Designing a minibinder for streptococcal RepA

A tyrosine within a run of four marks this site on replication-associated protein RepA from Streptococcus, offering a binder both its aromatic ring and its backbone. It lies in a loop beside a largely hydrophobic helical surface.

Target sequence: MDYCDDYYYYLPKALLFEEEYRDLSPYAIIFYILLLSKKEEAVEMGWVDDDGEIYLAYTREELAGMFGFSTSRITNLKYRLQIADLITVYKHNPLLHQPDRIYVKEL

Starting binder, 73 residues: PTAKLEDVDPDKKYLFVFTLNLDDTSIKLIPPEMDGNTLNLTADVKKGDNLAALAVEEEDGELFLRIVRFVVQ

Backbone model:
């Protein structure tokens, strides 16, 4: 049974052609594009820090549900994107039940 | 099993397609094969949740990913 969910996401050409990104898997590319697409929504949520930078404050479980990935997959993909310098993750105060802040680099 | 992506614009340039099985973590890169307004996903598509990601080139040369989720029974 086909399910046609017609979403178009901007794909920076650098991800395909720059040598620094050649080791990114299709999973990592898709995850990055999906995170990048959430930045406008993040502004509406008020996820802008004191320096005016936009961040994503979705929990791992929220990201998993939103994108259809397992939570362990989300953890691995965050790591891969951090290594590639496509995202920066800051842990919130460990004494609070707050999600990490994910900053997504624009190419 | 196979799957088909309906209502694909035949005038767009599709560079590549890959499929991901979310239950099995398998990945398959396939060439884009069009049949009219239908894109055939003839690669090994496994039961469960899948994604198809299509790289589309627009007329101004910018690239986009079209992402489609589907479930194979």
């Amino acid at each position: 049974m086909d399910y046609c969910d017609d979403y178009y996401y901007y794909l920076p050409k650098a991800l395909l052609f720059e040598e620094e990104y050649r080791d990114l898997s299709p999973y990592a590319i898709i995850f990055y594009i999906l995170l990048l697409s959430k930045k406008e929504e993040a502004v509406e949520m008020g996820w802008v820090d004191d320096d005016g930078e936009i961040y994503l404050a979705y929990t791992r479980e929220e990201l998993a549900g939103m994108f259809g990935f397992s939570t362990s997959r989300i953890t691995n993909l965050k790591y891969r994107l951090q290594i590639a310098d496509l995202i920066t993750v800051y842990k919130h105060n460990p004494l609070l039940h707050q999600p990490d802040r994910i900053y997504v680099k624009e190419l | 099993p196979t799957a088909k992506l309906e209502d694909v614009d035949p005038d767009k340039k599709y560079l590549f397609v890959f499929t991901l099985n979310l239950d099995d973590t398998s990945i398959k890169l396939i060439p884009p094969e069009m049949d009219g307004n239908t894109l055939n996903l003839t690669a090994d598509v496994k039961k469960g949740d899948n994604l198809a990601a299509l790289a589309v080139e627009e007329e101004d040369g910018e690239l986009f990913l079209r992402i489609v989720r589907f479930v194979v029974q």

All structures here are computed rather than measured, so every effect on binding is a prediction. Each round makes one or more swaps in the reference, the best binder so far.

1. Binder F70, on strand 7, only grazes target M1. Would the binder bind better or worse after F70V? Result: Neither; predicted binding is similar, and the reference stays. Valine makes no steady target contact, which suggests that the ring contributes little to the interface.

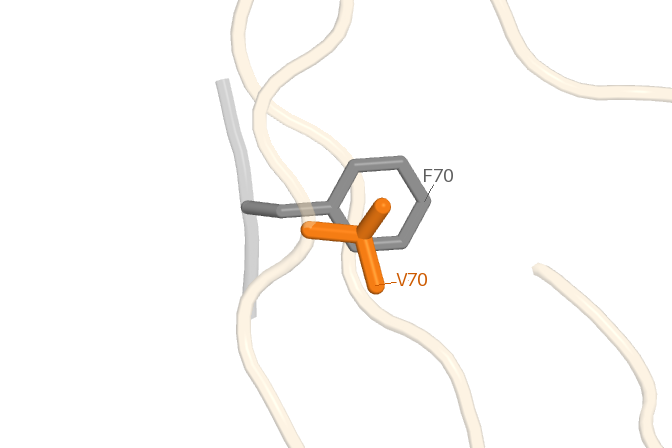
F70V, with the old binder laid onto the new pose, shows the old side chain in gray and the new in orange; target residues, blue in close-ups, are too distant to appear. Dashes in these pictures mark polar contacts in a single prediction; the text goes by what most predictions agree on, which may be fewer bonds.

2. Binder V56, on strand 6, touches target Y8. Binder L65, on strand 7, hydrogen-bonds backbone to backbone with target Y9 and rests against target L11 and I33. What is the binding outcome of V56I+L65S? Result: A large predicted reduction, and neither swap is kept. The variant has no reliable modelled placement. A small polar serine may suit this hydrophobic patch poorly, though the two swaps are not separated.

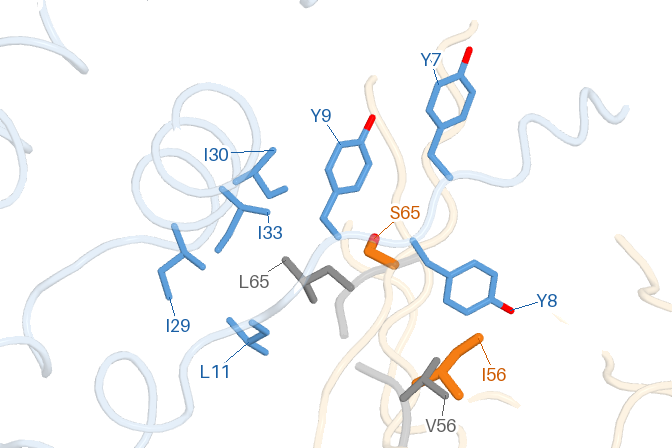
V56I+L65S, laid onto the earlier design's pose, with target Y8, Y9, L11 and I33.

3. Binder S26, on strand 3, brushes target Y27, while binder I67, on strand 7, touches target Y9. Should S26D+I67L be avoided? Result: No, predicted binding improves greatly, and this becomes the reference. Binder D26 still only brushes target Y27, but binder L67 reaches target Y9, I30 and L34 and forms a backbone hydrogen bond with target Y7. Leucine branches farther from the backbone than isoleucine, which may help it bridge loop and helix, although S26D could also contribute.

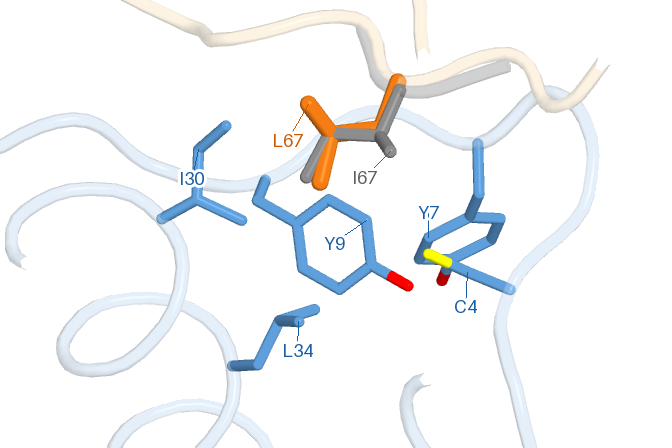
I67L with target Y7, Y9, I30 and L34.

4. In this reference, the one steady contact of binder L65 is its backbone bond to target Y9. Would L65V hurt how the binder sticks to the target? Result: Yes, it is predicted to hurt badly, and the reference stays. Valine keeps that bond and touches target L11 and I33. Among other shifts, binder L67 loses its bond to target Y7 and binder L51 leaves target I30. The cost may lie in how the surrounding interface settles, but the contacts do not clearly explain it.

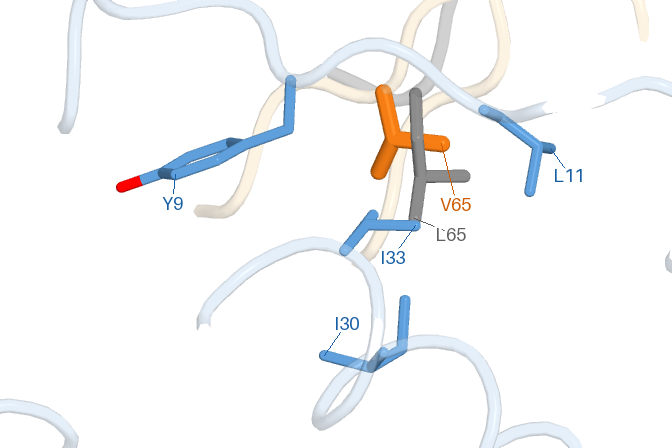
L65V with target Y9, L11, I30 and I33.

5. Binder L20, on strand 2, leans on target Y27, and binder F64, on strand 7, lies against target Y9 and Y10. Good or bad for binding: L20F+F64V? Result: Bad, by a wide predicted margin, so both swaps are dropped. Binder F20 adds contact with target I30, while binder V64 touches only target Y8. Losing a broad ring beside the tyrosines could be costly, as could extra bulk against the helix.

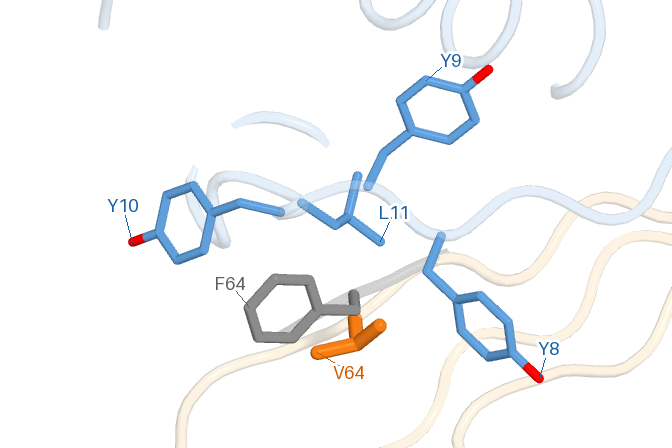
F64V with target Y8, Y9, Y10 and L11.

6. Binder F64 meets target Y9 and Y10; binder L67 bonds to target Y7 and touches target Y9, I30 and L34. Would the binder bind better or worse after F64K+L67I? Result: Much worse, the prediction says, and the reference holds. Lysine lies along target Y8, Y9 and Y10, while isoleucine loses target Y7 and I30. This fits a preference for leucine at binder position 67, but the new charge among aromatic rings may share the blame.

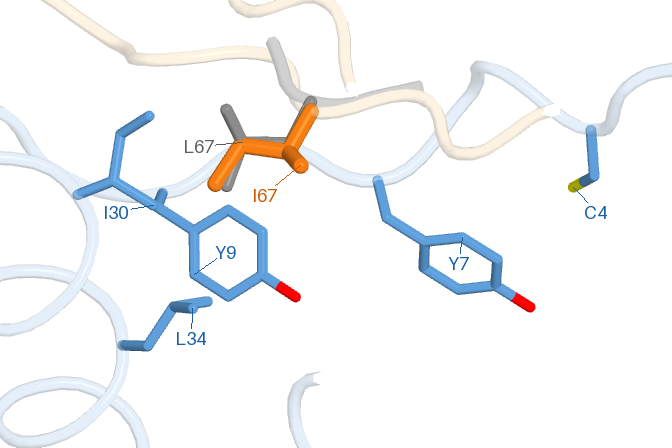
L67I with target Y7, Y9, I30 and L34.

7. Binder L20 contacts target Y27, and binder T25, in a loop, skims target Y27 and R73. What is the binding outcome of L20F+T25D? Result: A predicted reduction, so neither is kept. Aspartate forms a salt bridge with target R73, and phenylalanine spreads over target P26, Y27 and I30. However, binder F18 loses target I30, and binder I27 loses target Y27. The larger ring may displace its neighbours, outweighing any benefit from the charge pair.

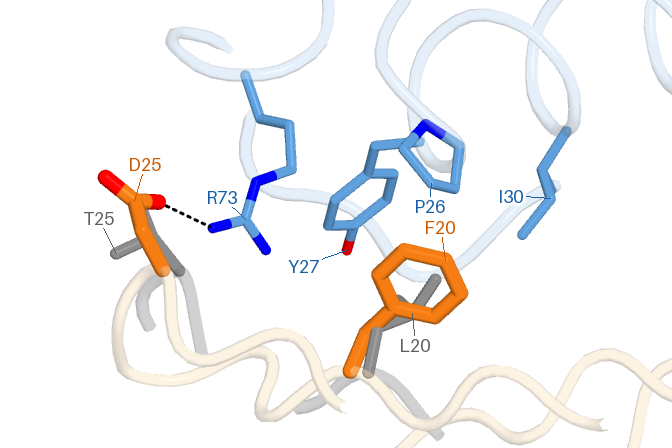
L20F+T25D with target P26, Y27, I30 and R73.

8. Binder R69, on strand 7, makes only light contact with target Y3, C4, D5 and G68. Should R69F be avoided? Result: Yes, predicted binding drops sharply, and the swap is discarded. No dependable bound arrangement emerges. A flexible, positive side chain may suit the target's acidic N-terminal stretch better than a rigid hydrophobic ring, though such faint contacts leave the cause uncertain.

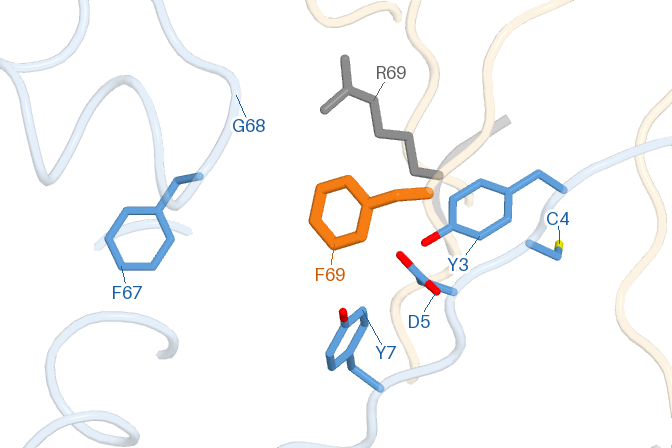
R69F with target Y3, C4, D5 and G68.

9. Binder D24, in a loop, makes backbone hydrogen bonds to target Y27 and R73, and binder L65 pairs with the backbone of target Y9. Would D24Y+L65W hurt how the binder sticks? Result: Yes, it is predicted to hurt severely, and the reference stands. The complex is too uncertain for new contacts to be read. Tryptophan may be too large for the space beside the paired strand, or tyrosine may disturb the binder's loop.

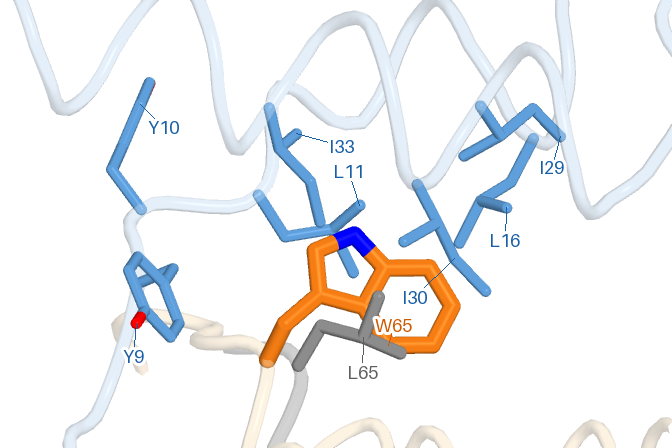
L65W with target Y9, L11, I30 and I33.

10. On strand 7, binder L63 pairs with the backbone of target L11 and touches target L11 and K13. Binder R66 forms a salt bridge with target D6 and lies against target Y8. Good or bad for binding: L63I+R66M? Result: Bad, with a large predicted loss, so neither carries forward. Isoleucine preserves the leucine's contacts, while methionine keeps target Y8 but cannot form the salt bridge. The missing charge is a plausible cause, though it is not tested alone.

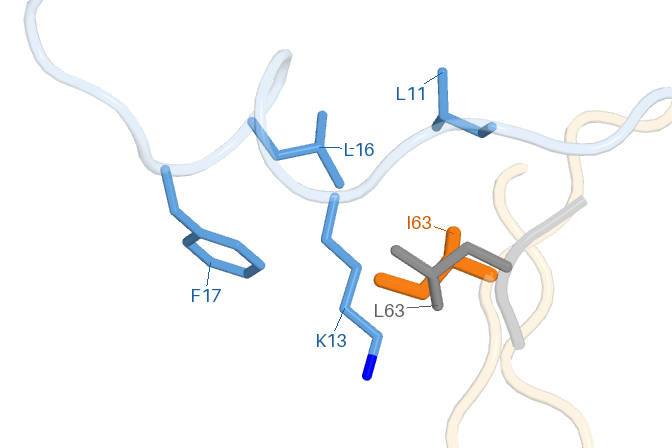
L63I with target L11, K13, L16 and F17.

11. Binder L20 rests on target Y27, and binder R66 engages target D6 and Y8. Would the binder bind better or worse after L20M+R66Y? Result: Far worse, as computed, leaving the reference unchanged. Methionine adds target I30, but binder F18 and L67 both lose it. Tyrosine hydrogen-bonds to target D5 and touches target Y7 and Y8, without the salt bridge. Both lost charge and competition for space on the helix may matter.

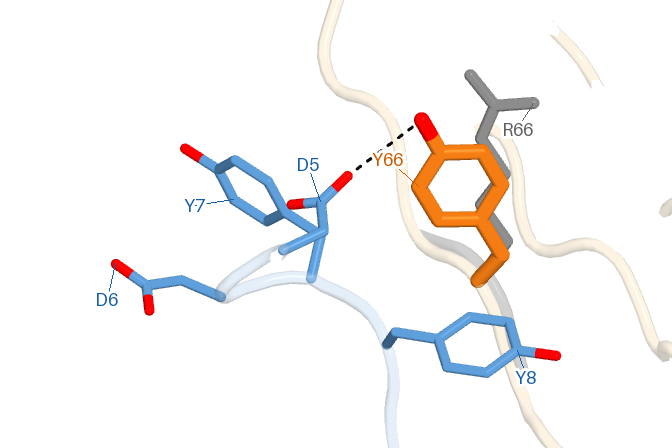
R66Y with target D5, D6, Y7 and Y8.

12. Binder F18, on strand 2, covers target P26 and I30, and binder L65 has its backbone bond to target Y9. What is the binding outcome of F18Y+L65V? Result: A predicted improvement, and both swaps enter the reference. Tyrosine keeps target P26 but leaves target I30, which binder A53 now touches. Valine retains the backbone bond and meets target L11 and I33. Since L65V alone fares badly in round 4, F18Y makes the difference when valine is present, perhaps by letting the sheet settle differently on the helix. F18Y by itself is untested.

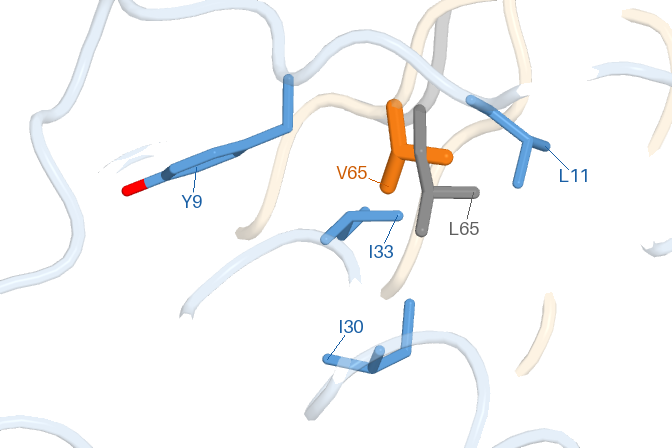
L65V with target Y9, L11, I30 and I33.

13. Binder I27, on strand 3, sits against target P26 and Y27. Should I27A be avoided? Result: No, it boosts predicted binding and joins the reference. Alanine keeps both contacts. Binder T25 gains a hydrogen bond to target R73 and binder D26 a backbone bond to target Y27, although binder L22 loses its backbone bond to target R73. The smaller side chain probably lets this edge of the binder fit more closely.

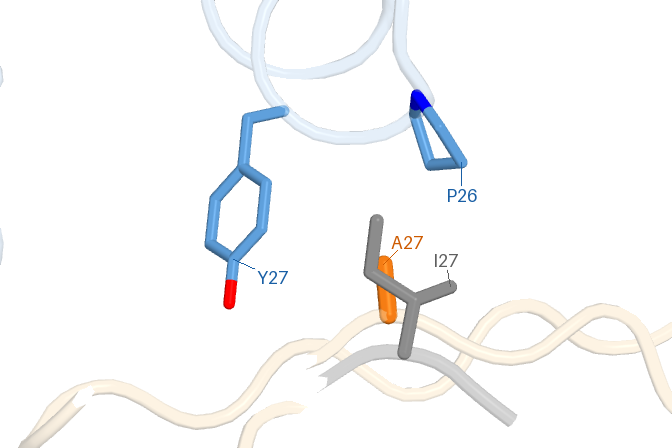
I27A with target P26 and Y27.

14. Binder A27 touches target P26 and Y27, and binder A53, on strand 6, touches target I30. Would A27S+A53R hurt how the binder sticks? Result: Yes, a steep loss is predicted, and both alanines stay. The binder cannot be placed with confidence. Both swaps bring polar groups to largely nonpolar surfaces, and arginine adds considerable bulk, so either could be responsible.

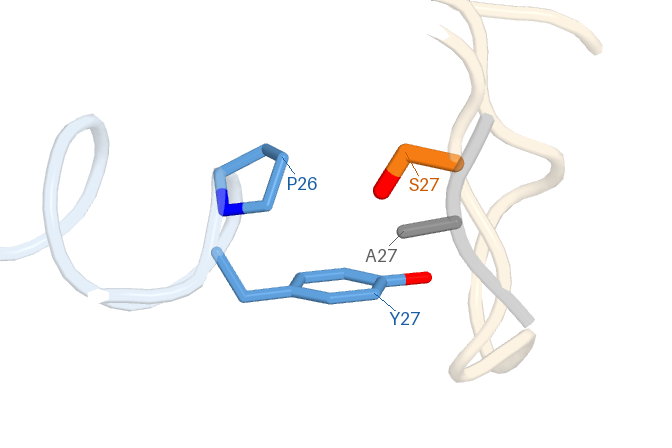
A27S with target P26 and Y27.

15. Binder K12, in a loop, just reaches target Y8. Good or bad for binding: K12R? Result: Neither good nor bad in the prediction, so the reference keeps lysine. Arginine lies more fully against target Y8, with no contact changes elsewhere. This peripheral position seems to accept either long, positive side chain.

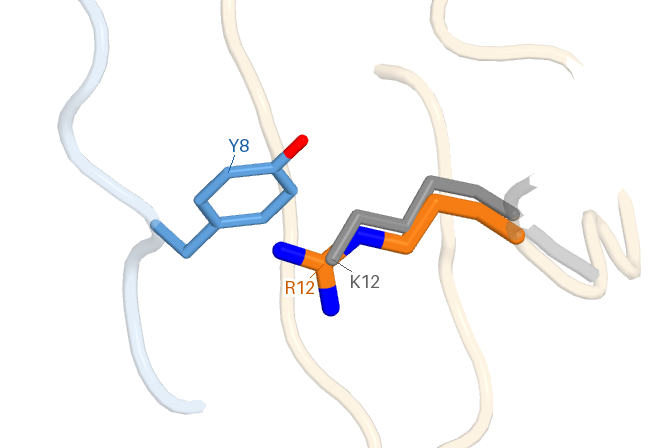
K12R with target Y8.

16. On strand 7, binder G61 makes a backbone hydrogen bond to target K13, and binder F64 spans target Y8, Y9 and Y10. Would the binder bind better or worse after G61D+F64K? Result: Much worse, by prediction, and both swaps are set aside. No trustworthy complex emerges. Glycine may allow a backbone shape that aspartate resists, and lysine lacks a flat face for the tyrosines, but the effects cannot be separated.

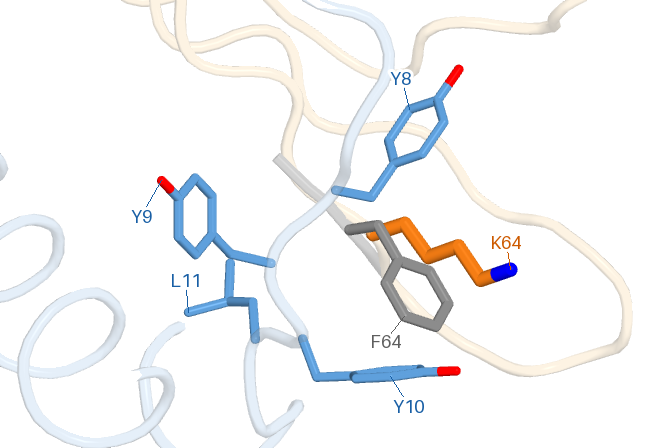
F64K with target Y8, Y9, Y10 and L11.

17. Binder L20 now touches target P26, Y27 and I30, while binder P32, in a loop, has no lasting target contact. What is the binding outcome of L20F+P32T? Result: A predicted reduction, and the reference stays. Phenylalanine meets the same residues as leucine, and threonine remains off the interface. Despite some gains elsewhere, binder F16 loses target L16 and binder Y18 loses target P26. The ring may again unsettle its neighbours, though removing proline could also alter the loop.

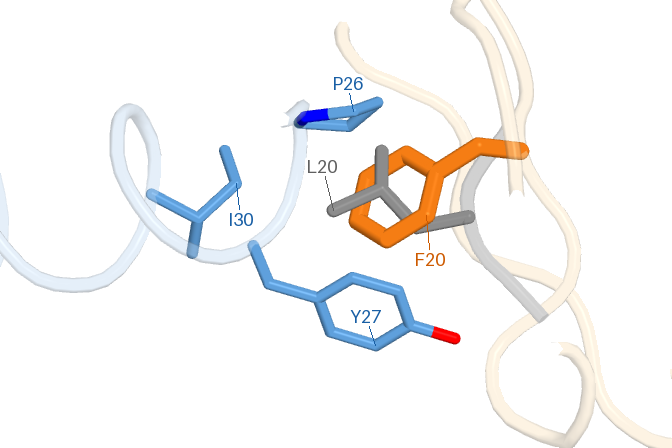
L20F, with the old binder laid onto the new pose, beside target P26, Y27 and I30.

The best design overall is the reference from round 13. It carries F18Y+S26D+I27A+L65V+I67L, has a confidently modelled interface, and is predicted to bind far better than the start.

Final binder: PTAKLEDVDPDKKYLFVYTLNLDDTDAKLIPPEMDGNTLNLTADVKKGDNLAALAVEEEDGELFVRLVRFVVQ

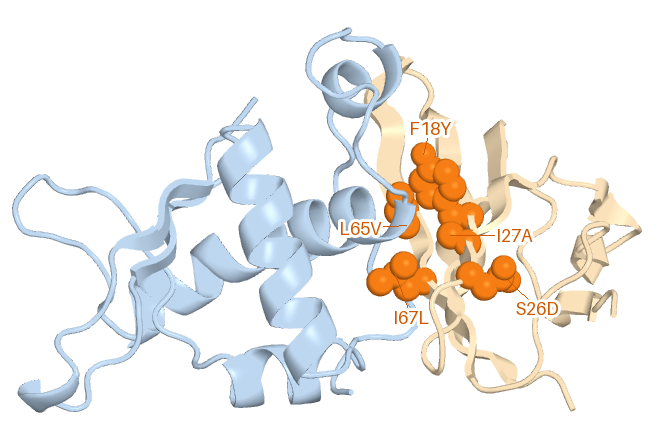
The whole final complex, with the target pale blue, the binder pale orange and the side chains that differ from the start as orange spheres.

Against this target, the predictions favor a strand that pairs with the tyrosine-rich loop, through backbone bonds from binder positions 63 and 65 to target L11 and Y9. Along that binder strand they favor glycine at 61, leucine at 63, an aromatic ring at 64, leucine at 67, and arginines at 66 and 69 near the target's acidic stretch. Binder position 65 suits a modest hydrophobic side chain, with valine favored only alongside binder Y18.

Facing target P26, Y27 and I30, the favored binder has tyrosine at 18, leucine at 20 and small alanines at 27 and 53, while its residues 21, 24, 25 and 26 supply hydrogen bonds to target Y27 or R73. The predictions argue against phenylalanine at binder position 69. On the weaker evidence of paired swaps, they also disfavor binders with phenylalanine or methionine at 20, serine or tryptophan at 65, polar replacements for the two alanines, no ring at 64, or no positive charge at 66.